Q: What is the target?

A: PqqD from Methylacidiphilum caldifontis, a protein of pyrroloquinoline quinone biosynthesis. The binder is a nanobody, numbered sequentially along its chain. Every structure and binding effect described here is computed, not measured.

Q: These are the starting sequences.

Target: MDVEMVNRVEIPDWICYERIDNEIIMVDPTTWQYYKLDNYGAVLWEKLVALKGDVKALKNWVFEHFEADPQQMGKDIDLFIQRLVENGILVKPEVEKNPSFQG

Nanobody: QVQLVETGGGLVQAGGSLRLSCATSGFTLSDYTTGWYRQAPGKERELVASIKLLGITEYADSVKGRFTISRDNAKNTISLEMNSLKPDDTAVYYCNITDFVFGDTVNWGQGTQVTVSS

Folding the sequences together gives this model.
Amino acid sequence: MDVEMVNRVEIPDWICYERIDNEIIMVDPTTWQYYKLDNYGAVLWEKLVALKGDVKALKNWVFEHFEADPQQMGKDIDLFIQRLVENGILVKPEVEKNPSFQG
Amino acid sequence: QVQLVETGGGLVQAGGSLRLSCATSGFTLSDYTTGWYRQAPGKERELVASIKLLGITEYADSVKGRFTISRDNAKNTISLEMNSLKPDDTAVYYCNITDFVFGDTVNWGQGTQVTVSS
Repeated sequence: MDVEMVNRVEIPDWICYERIDNEIIMVDPTTWQYYKLDNYGAVLWEKLVALKGDVKALKNWVFEHFEADPQQMGKDIDLFIQRLVENGILVKPEVEKNPSFQG
Repeated sequence: QVQLVETGGGLVQAGGSLRLSCATSGFTLSDYTTGWYRQAPGKERELVASIKLLGITEYADSVKGRFTISRDNAKNTISLEMNSLKPDDTAVYYCNITDFVFGDTVNWGQGTQVTVSS
């Protein structure tokens, strides 16, 4: 399935998470699922939270703070966001683009 | 049907070089953290090198400057160039694929033996 680009996501208030050393442990209390983000995923998550779900701003911040290919970094961020949305940790806004139907 | 097959191990004198290769199938490599681990007899399996989220490479301190990880997405291969080998590098080397968001191991290879003699 193709990775969909989004500019903004919503961060549900009910996701419980805590940084432990360089990682973040997350719990979805509705499914009893536990998730672990490693040090780079933890950095992306905390920055996304600080940016209040602004994915475009997150990409710009990453491009300024990491020394890698911007196209690869952009793709990695899109996949990161998609994986969190797939697991219910992030929510896409309903009117992000033209009339949305089917994923 | 995700499969990982390591090749390139063998016996080498200290100071020598080896190139390990991991053939993969059933997935798109650029979507995963990919890496090499090793396990010496009586020791725990340890990370040697990985290519992580954002394309960042990481190396165990003991191999920095001597080993280079690379991946070729078109050929579905992960490689480890090992130079200046030491007897302490003797181990079974495994490639692996992990979910680069959550870090859970998706699959392991069967391993290839590297033996470095003094």

Where is the site?

A: Mostly on the target's helices, including Y40, L44, V62, M73, D76, L79, F80, R83 and L84, with strand residues Y35 to L37 and loop residues such as D38 and F66. Each trial alters the best design so far and is compared with it.

Q: Are E58I and F102A together a gain, a loss or neutral for binding?

A: A large predicted loss. The binder's E58, in CDR2, hydrogen-bonds to target Y40, while F102, in CDR3, rests against target Y35, L37, L84, N87 and I89. The substitutions remove a polar group and an aromatic ring, and no reliable complex emerges. Either could be responsible.

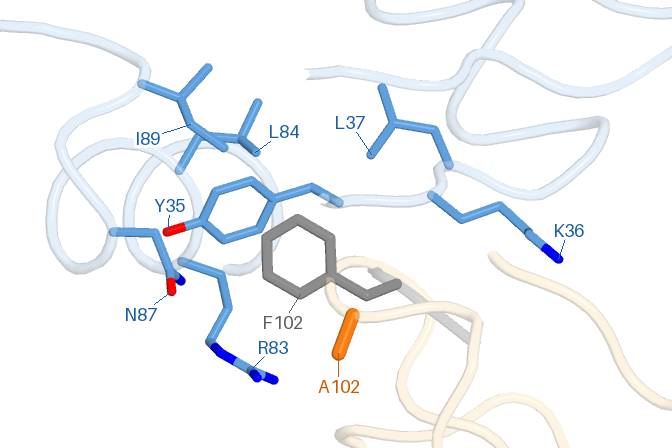
F102A near target Y35, L37 and L84, with the old side chain gray, the new one orange and target residues blue. Dashes in these pictures mark polar contacts in a single prediction; only those that persist from model to model count as bonds in the text.

Q: Is binding impaired by D31E with K52V?

A: No, it is predicted to improve. In CDR1, E31 keeps the contact with target L79 but loses D31's salt bridge to target K75. In CDR2, valine replaces lysine against target Y40. A compact nonpolar group may suit that ring better, though neither substitution is isolated. Both carry forward.

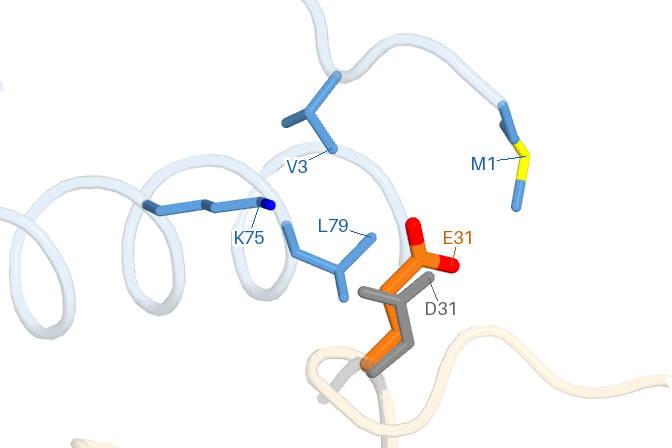
D31E with target K75 and L79.

Q: What's the verdict on E31L?

A: Unfavorable, with much weaker predicted binding. Leucine still meets target L79, but other contacts shift. Binder T33 and the F100 backbone gain hydrogen bonds to target D38, while binder F100, V101 and F102 lose target L79, F80 and L37, respectively. The acid may help keep the binder in register.

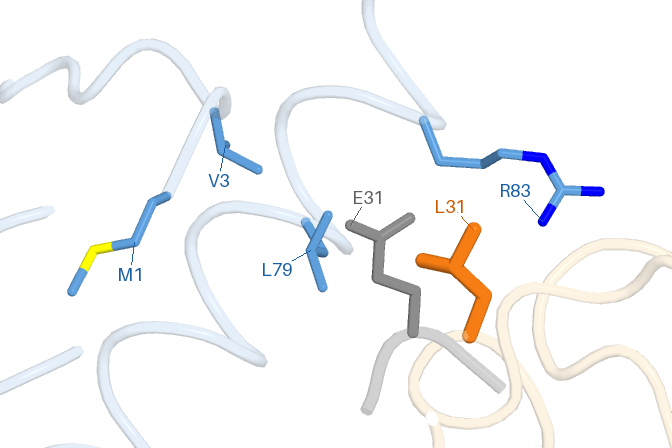
E31L with target L79 and R83.

Q: Any binding penalty from E31M with F100L?

A: Yes, a large one is predicted. Binder E31 and CDR3's F100 both touch target L79, and the variant has no dependable placement. Losing the acid again is a plausible cause, but this pair cannot establish that.

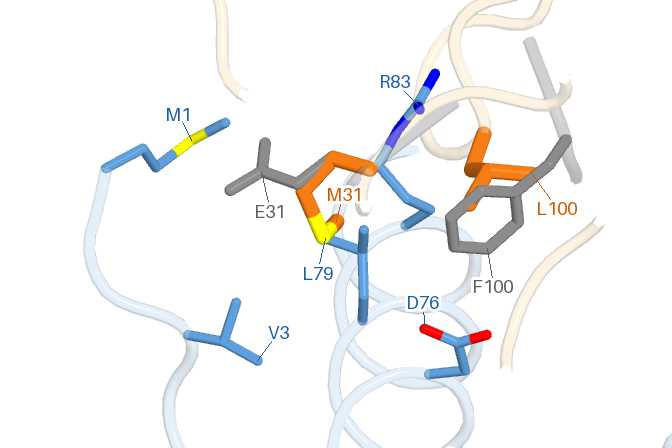
E31M and F100L laid onto the earlier design's pose, near target D76, L79 and R83.

Q: Does S30N with I56N improve binding?

A: No, predicted binding is far worse. CDR1's S30 only grazes target Q72, K75 and D76, whereas CDR2's I56 lies against target Y40 and F66. The variant's position is uncertain. Polar asparagine may suit those rings poorly, though S30N could also contribute.

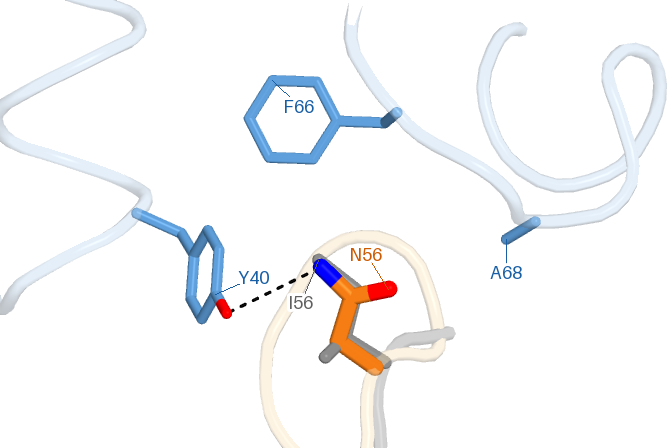
I56N with target Y40 and F66.

Q: Does F100G do anything to binding?

A: Not really, it is predicted to be about neutral. The binder's phenylalanine touches target L79, and glycine makes no lasting contact, so the ring appears dispensable. The best design so far keeps F100.

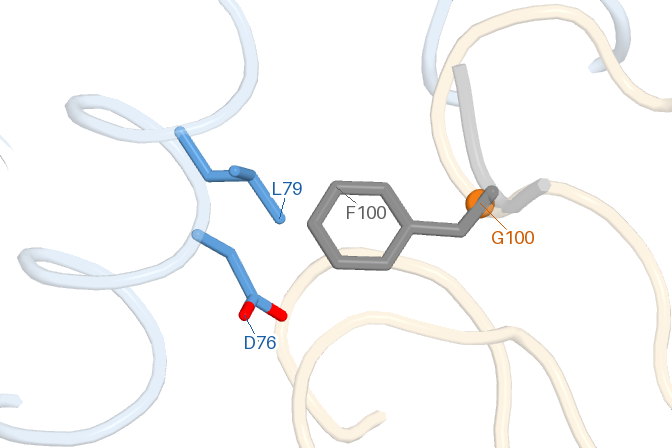
F100G with target D76 and L79.

Q: How would you label T57K with T98R: gain, loss or neutral?

A: A predicted gain. Neither threonine has a persistent target contact, nor does the new K57 in CDR2. In CDR3, however, R98 forms a salt bridge with target D38. That charge pairing is the likelier explanation, although the substitutions are not separated. Both are kept.

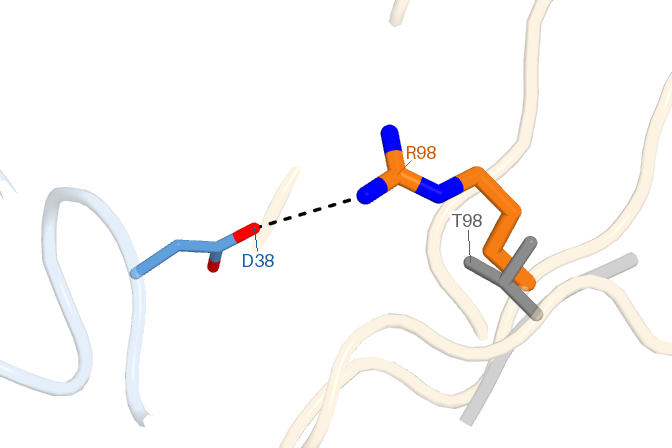
T98R with target D38.

Q: Does binding suffer from L54G with F100K?

A: Yes, it is predicted to weaken. CDR2's L54 nestles against target V62, F66 and M73. Glycine retains only the backbone hydrogen bond to target D76, and binder L53 loses target L44. K100 keeps its predecessor's contacts with target D76 and L79 and adds a salt bridge to D76. The lost hydrophobic burial probably outweighs that addition.

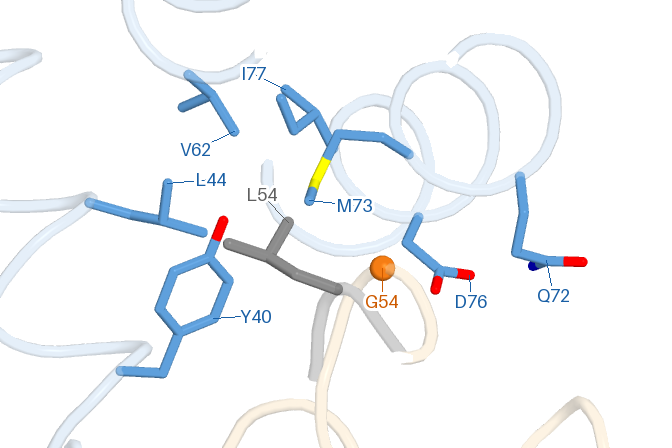
L54G with target V62, M73 and D76.

Q: What's the binding verdict on F100L alone?

A: Favorable, with stronger predicted binding. Leucine touches target D76 and L79 just as phenylalanine does, so the contacts don't explain the gain. The result does cast suspicion on E31M in the earlier pairing. L100 joins the best design so far.

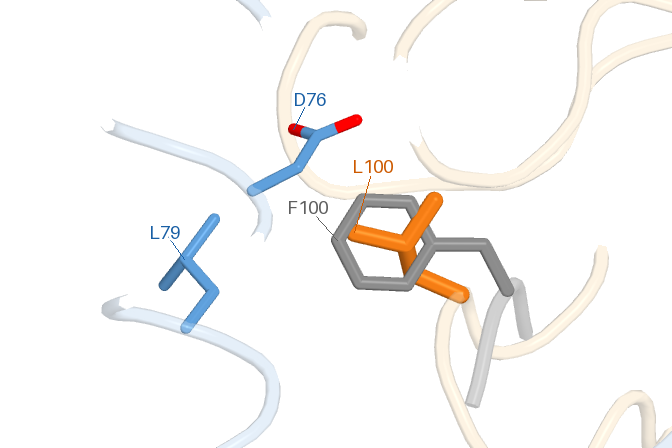
F100L with target D76 and L79.

Q: Is there a penalty for V52F with F102V?

A: Yes, a heavy predicted penalty. Binder F52 extends beyond target Y40 to D38 and N39. Binder V102, though, only brushes target Y35, K36 and N87, giving up the ring's contacts with L37, R83, L84 and I89. Binder V101 also leaves target F80. Shrinking residue 102 looks costly, but the effect of V52F is unresolved.

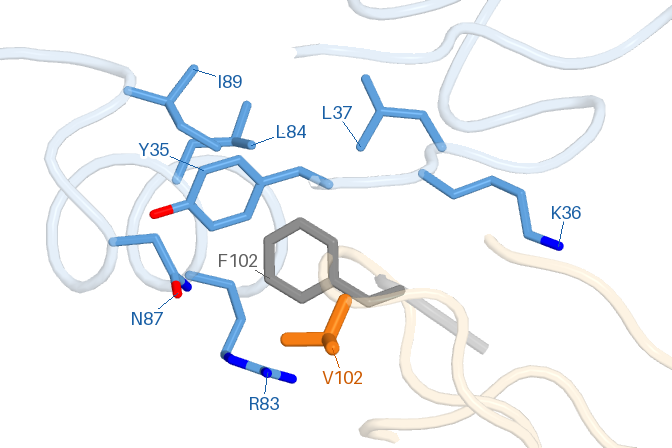
F102V with target Y35, L37, L84 and I89.

Q: Does L54K with V101L improve binding?

A: No, it is expected to make binding much worse. Binder L54 now sits among target L44, V62, F66, M73 and I77, and CDR3's V101 meets target F80 and R83. The variant yields no trustworthy complex. Burying a charge at 54 or crowding at 101 could each explain it.

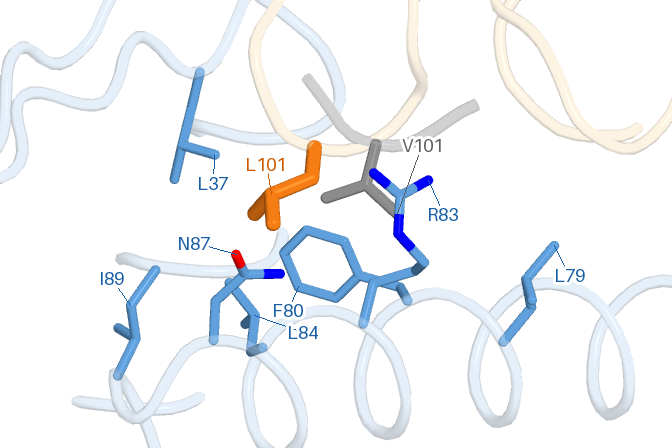
V101L with target F80, R83 and L84.

Q: Does L54I with D99I affect binding at all?

A: Yes, it sharply weakens predicted binding. Isoleucine keeps binder position 54 hydrophobic but moves the branch point, and at 99 it cannot make CDR3's salt bridge to target R83. With no reliable pose, shape and charge both remain suspects.

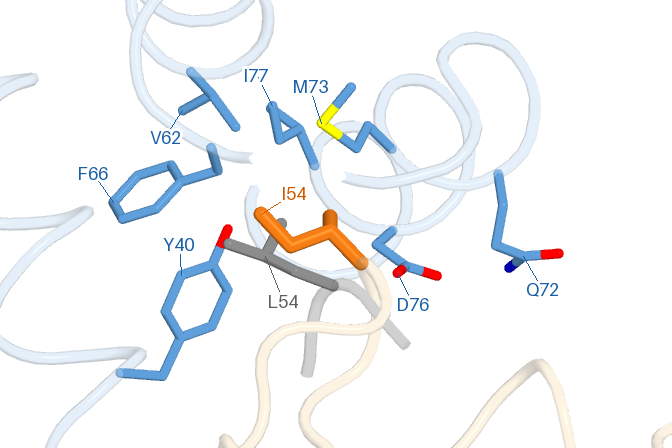
L54I with target V62, F66, M73 and I77.

Q: Is V52A a gain, a loss or neutral?

A: A predicted loss. The binder's valine leans on target Y40, whereas alanine loses that contact and only skims target D76. It seems too short to cover the ring.

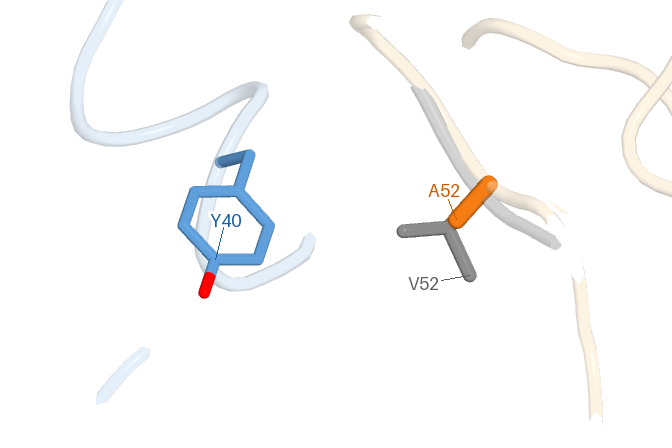
V52A with target Y40.

Q: Is binding impaired by D99E with V101W?

A: Yes, severely, in the prediction. Binder D99 pairs with target R83, and V101 fits against R83 and F80. Glutamate preserves the charge but lengthens the reach, while tryptophan adds considerable bulk. The variant has no credible placement, so either may be the misfit.

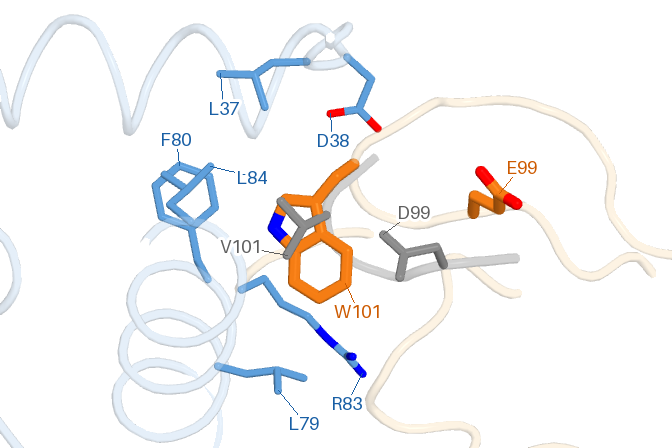
V101W and D99E with target F80, R83 and L84.

Q: What's the verdict on L53D with D99N?

A: Unfavorable, with far weaker binding expected. CDR2's L53 touches target Y40, L44, D76 and F80. Aspartate would bring a negative charge into largely nonpolar surroundings beside another acid, while N99 loses the charge that pairs with target R83. The pose is uncertain, and the effects cannot be separated.

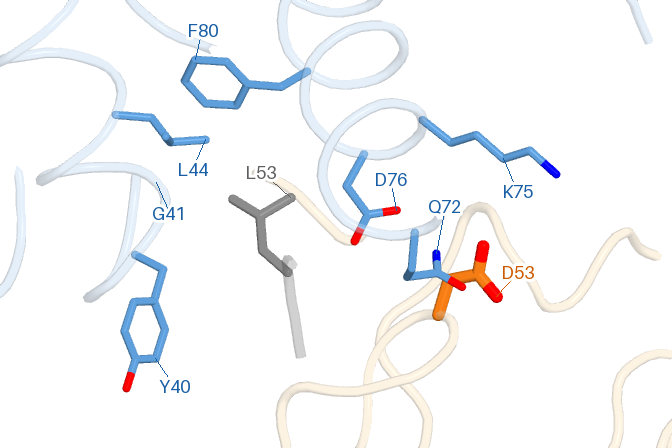
L53D laid onto the earlier design's pose, near target Y40, L44, D76 and F80.

Q: Any binding penalty from F102Q?

A: Yes, a large predicted one. Glutamine keeps target Y35 and hydrogen-bonds to target N87, but loses L37, R83, L84 and I89. Binder V101 shifts from target F80 toward Y35 and L84, adding a backbone hydrogen bond with K36. The new polar bonds apparently cannot replace the ring's hydrophobic contacts.

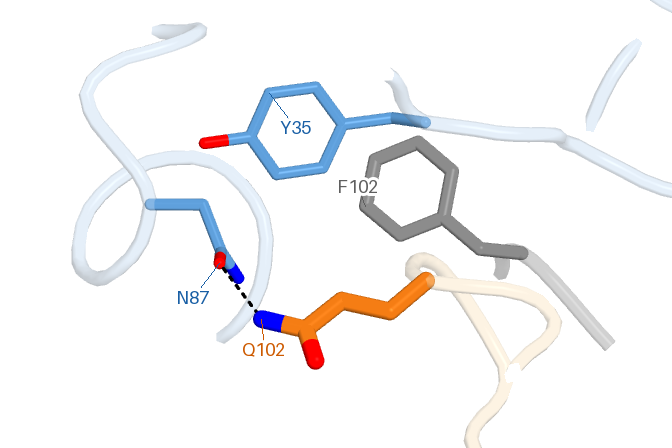
F102Q with target Y35 and N87, the old binder laid onto the new pose.

Q: Does F102V alone improve binding?

A: No, predicted binding is much worse. Valine gives up the ring's contacts and just grazes target K36, while binder V101 trades target F80 for L84. This substitution is damaging even without V52F, suggesting that the position needs size as well as hydrophobicity.

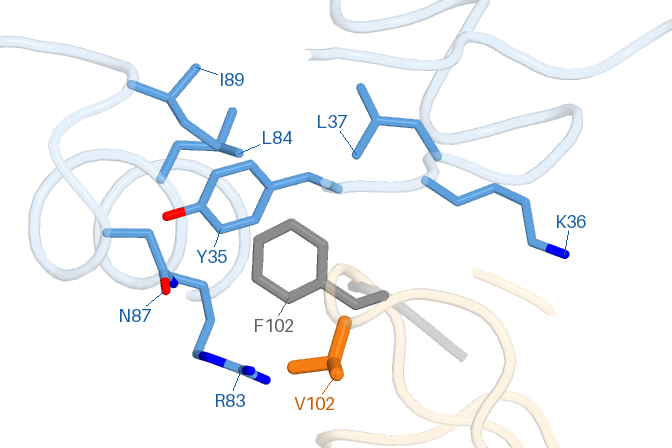
F102V with target Y35, K36, L37 and L84.

Q: Does L54W do anything to binding?

A: Yes, it is predicted to weaken it greatly. Tryptophan keeps most of leucine's partners and its backbone hydrogen bond, and reaches target Y40, but loses target I77. Binder G55 also loses its backbone hydrogen bond to target D76, and binder I56 leaves target F66. The large ring probably pushes its neighbors out of place.

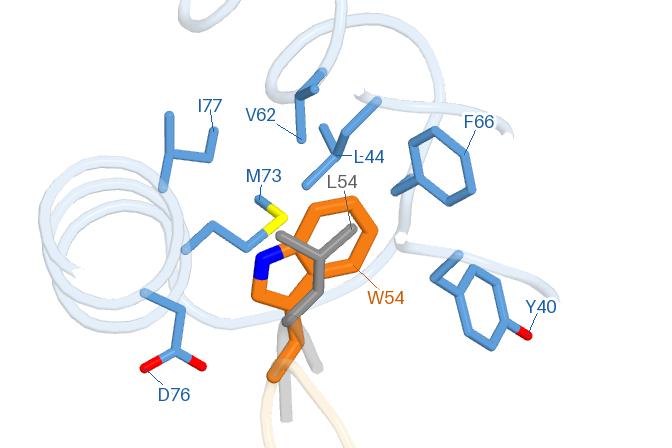
L54W with target Y40, F66, D76 and I77.

Q: Which design is best overall?

A: The one carrying D31E, K52V, T57K, T98R and F100L. Its interface is confidently modelled, and it is predicted to bind far better than the start.

Final sequence: QVQLVETGGGLVQAGGSLRLSCATSGFTLSEYTTGWYRQAPGKERELVASIVLLGIKEYADSVKGRFTISRDNAKNTISLEMNSLKPDDTAVYYCNIRDLVFGDTVNWGQGTQVTVSS

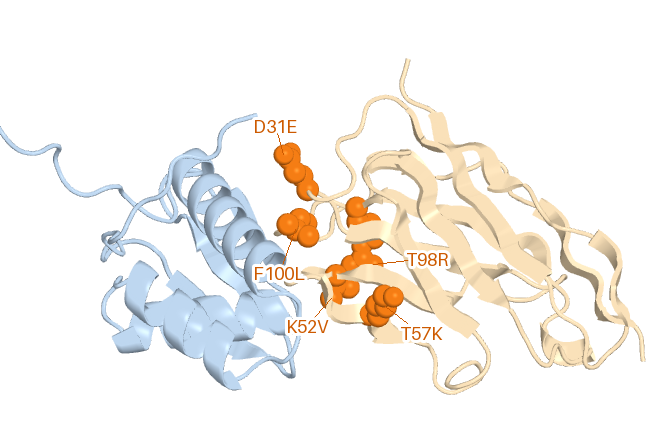
The whole final complex, with the target pale blue, the binder pale orange and side chains that differ from the start as orange spheres.

Q: What does this target want from a binder?

A: The predictions favor well-fitted hydrophobic side chains in CDR2 and CDR3. Binder 102 does best as phenylalanine, spanning target Y35, L37, L84 and I89. Binder 54 favors leucine among target V62, F66, M73 and I77, with the backbone at 54 and 55 hydrogen-bonding to target D76. Valine suits 52, against target Y40, and leucine suits 100, beside target L79, although that position tolerates even glycine.

They also favor keeping an acid at binder 31. Binder L53, I56, E58, D99 and V101 are worth retaining, though the evidence comes only from paired substitutions. The K57 and R98 pair helps, but R98's salt bridge to target D38 is not among the final model's contacts.

The clearest things to avoid are a small or polar residue at 102, tryptophan at 54, alanine at 52 and leucine at 31. In these predictions, a new hydrogen bond or salt bridge does not make up for lost hydrophobic contact at 54 or 102.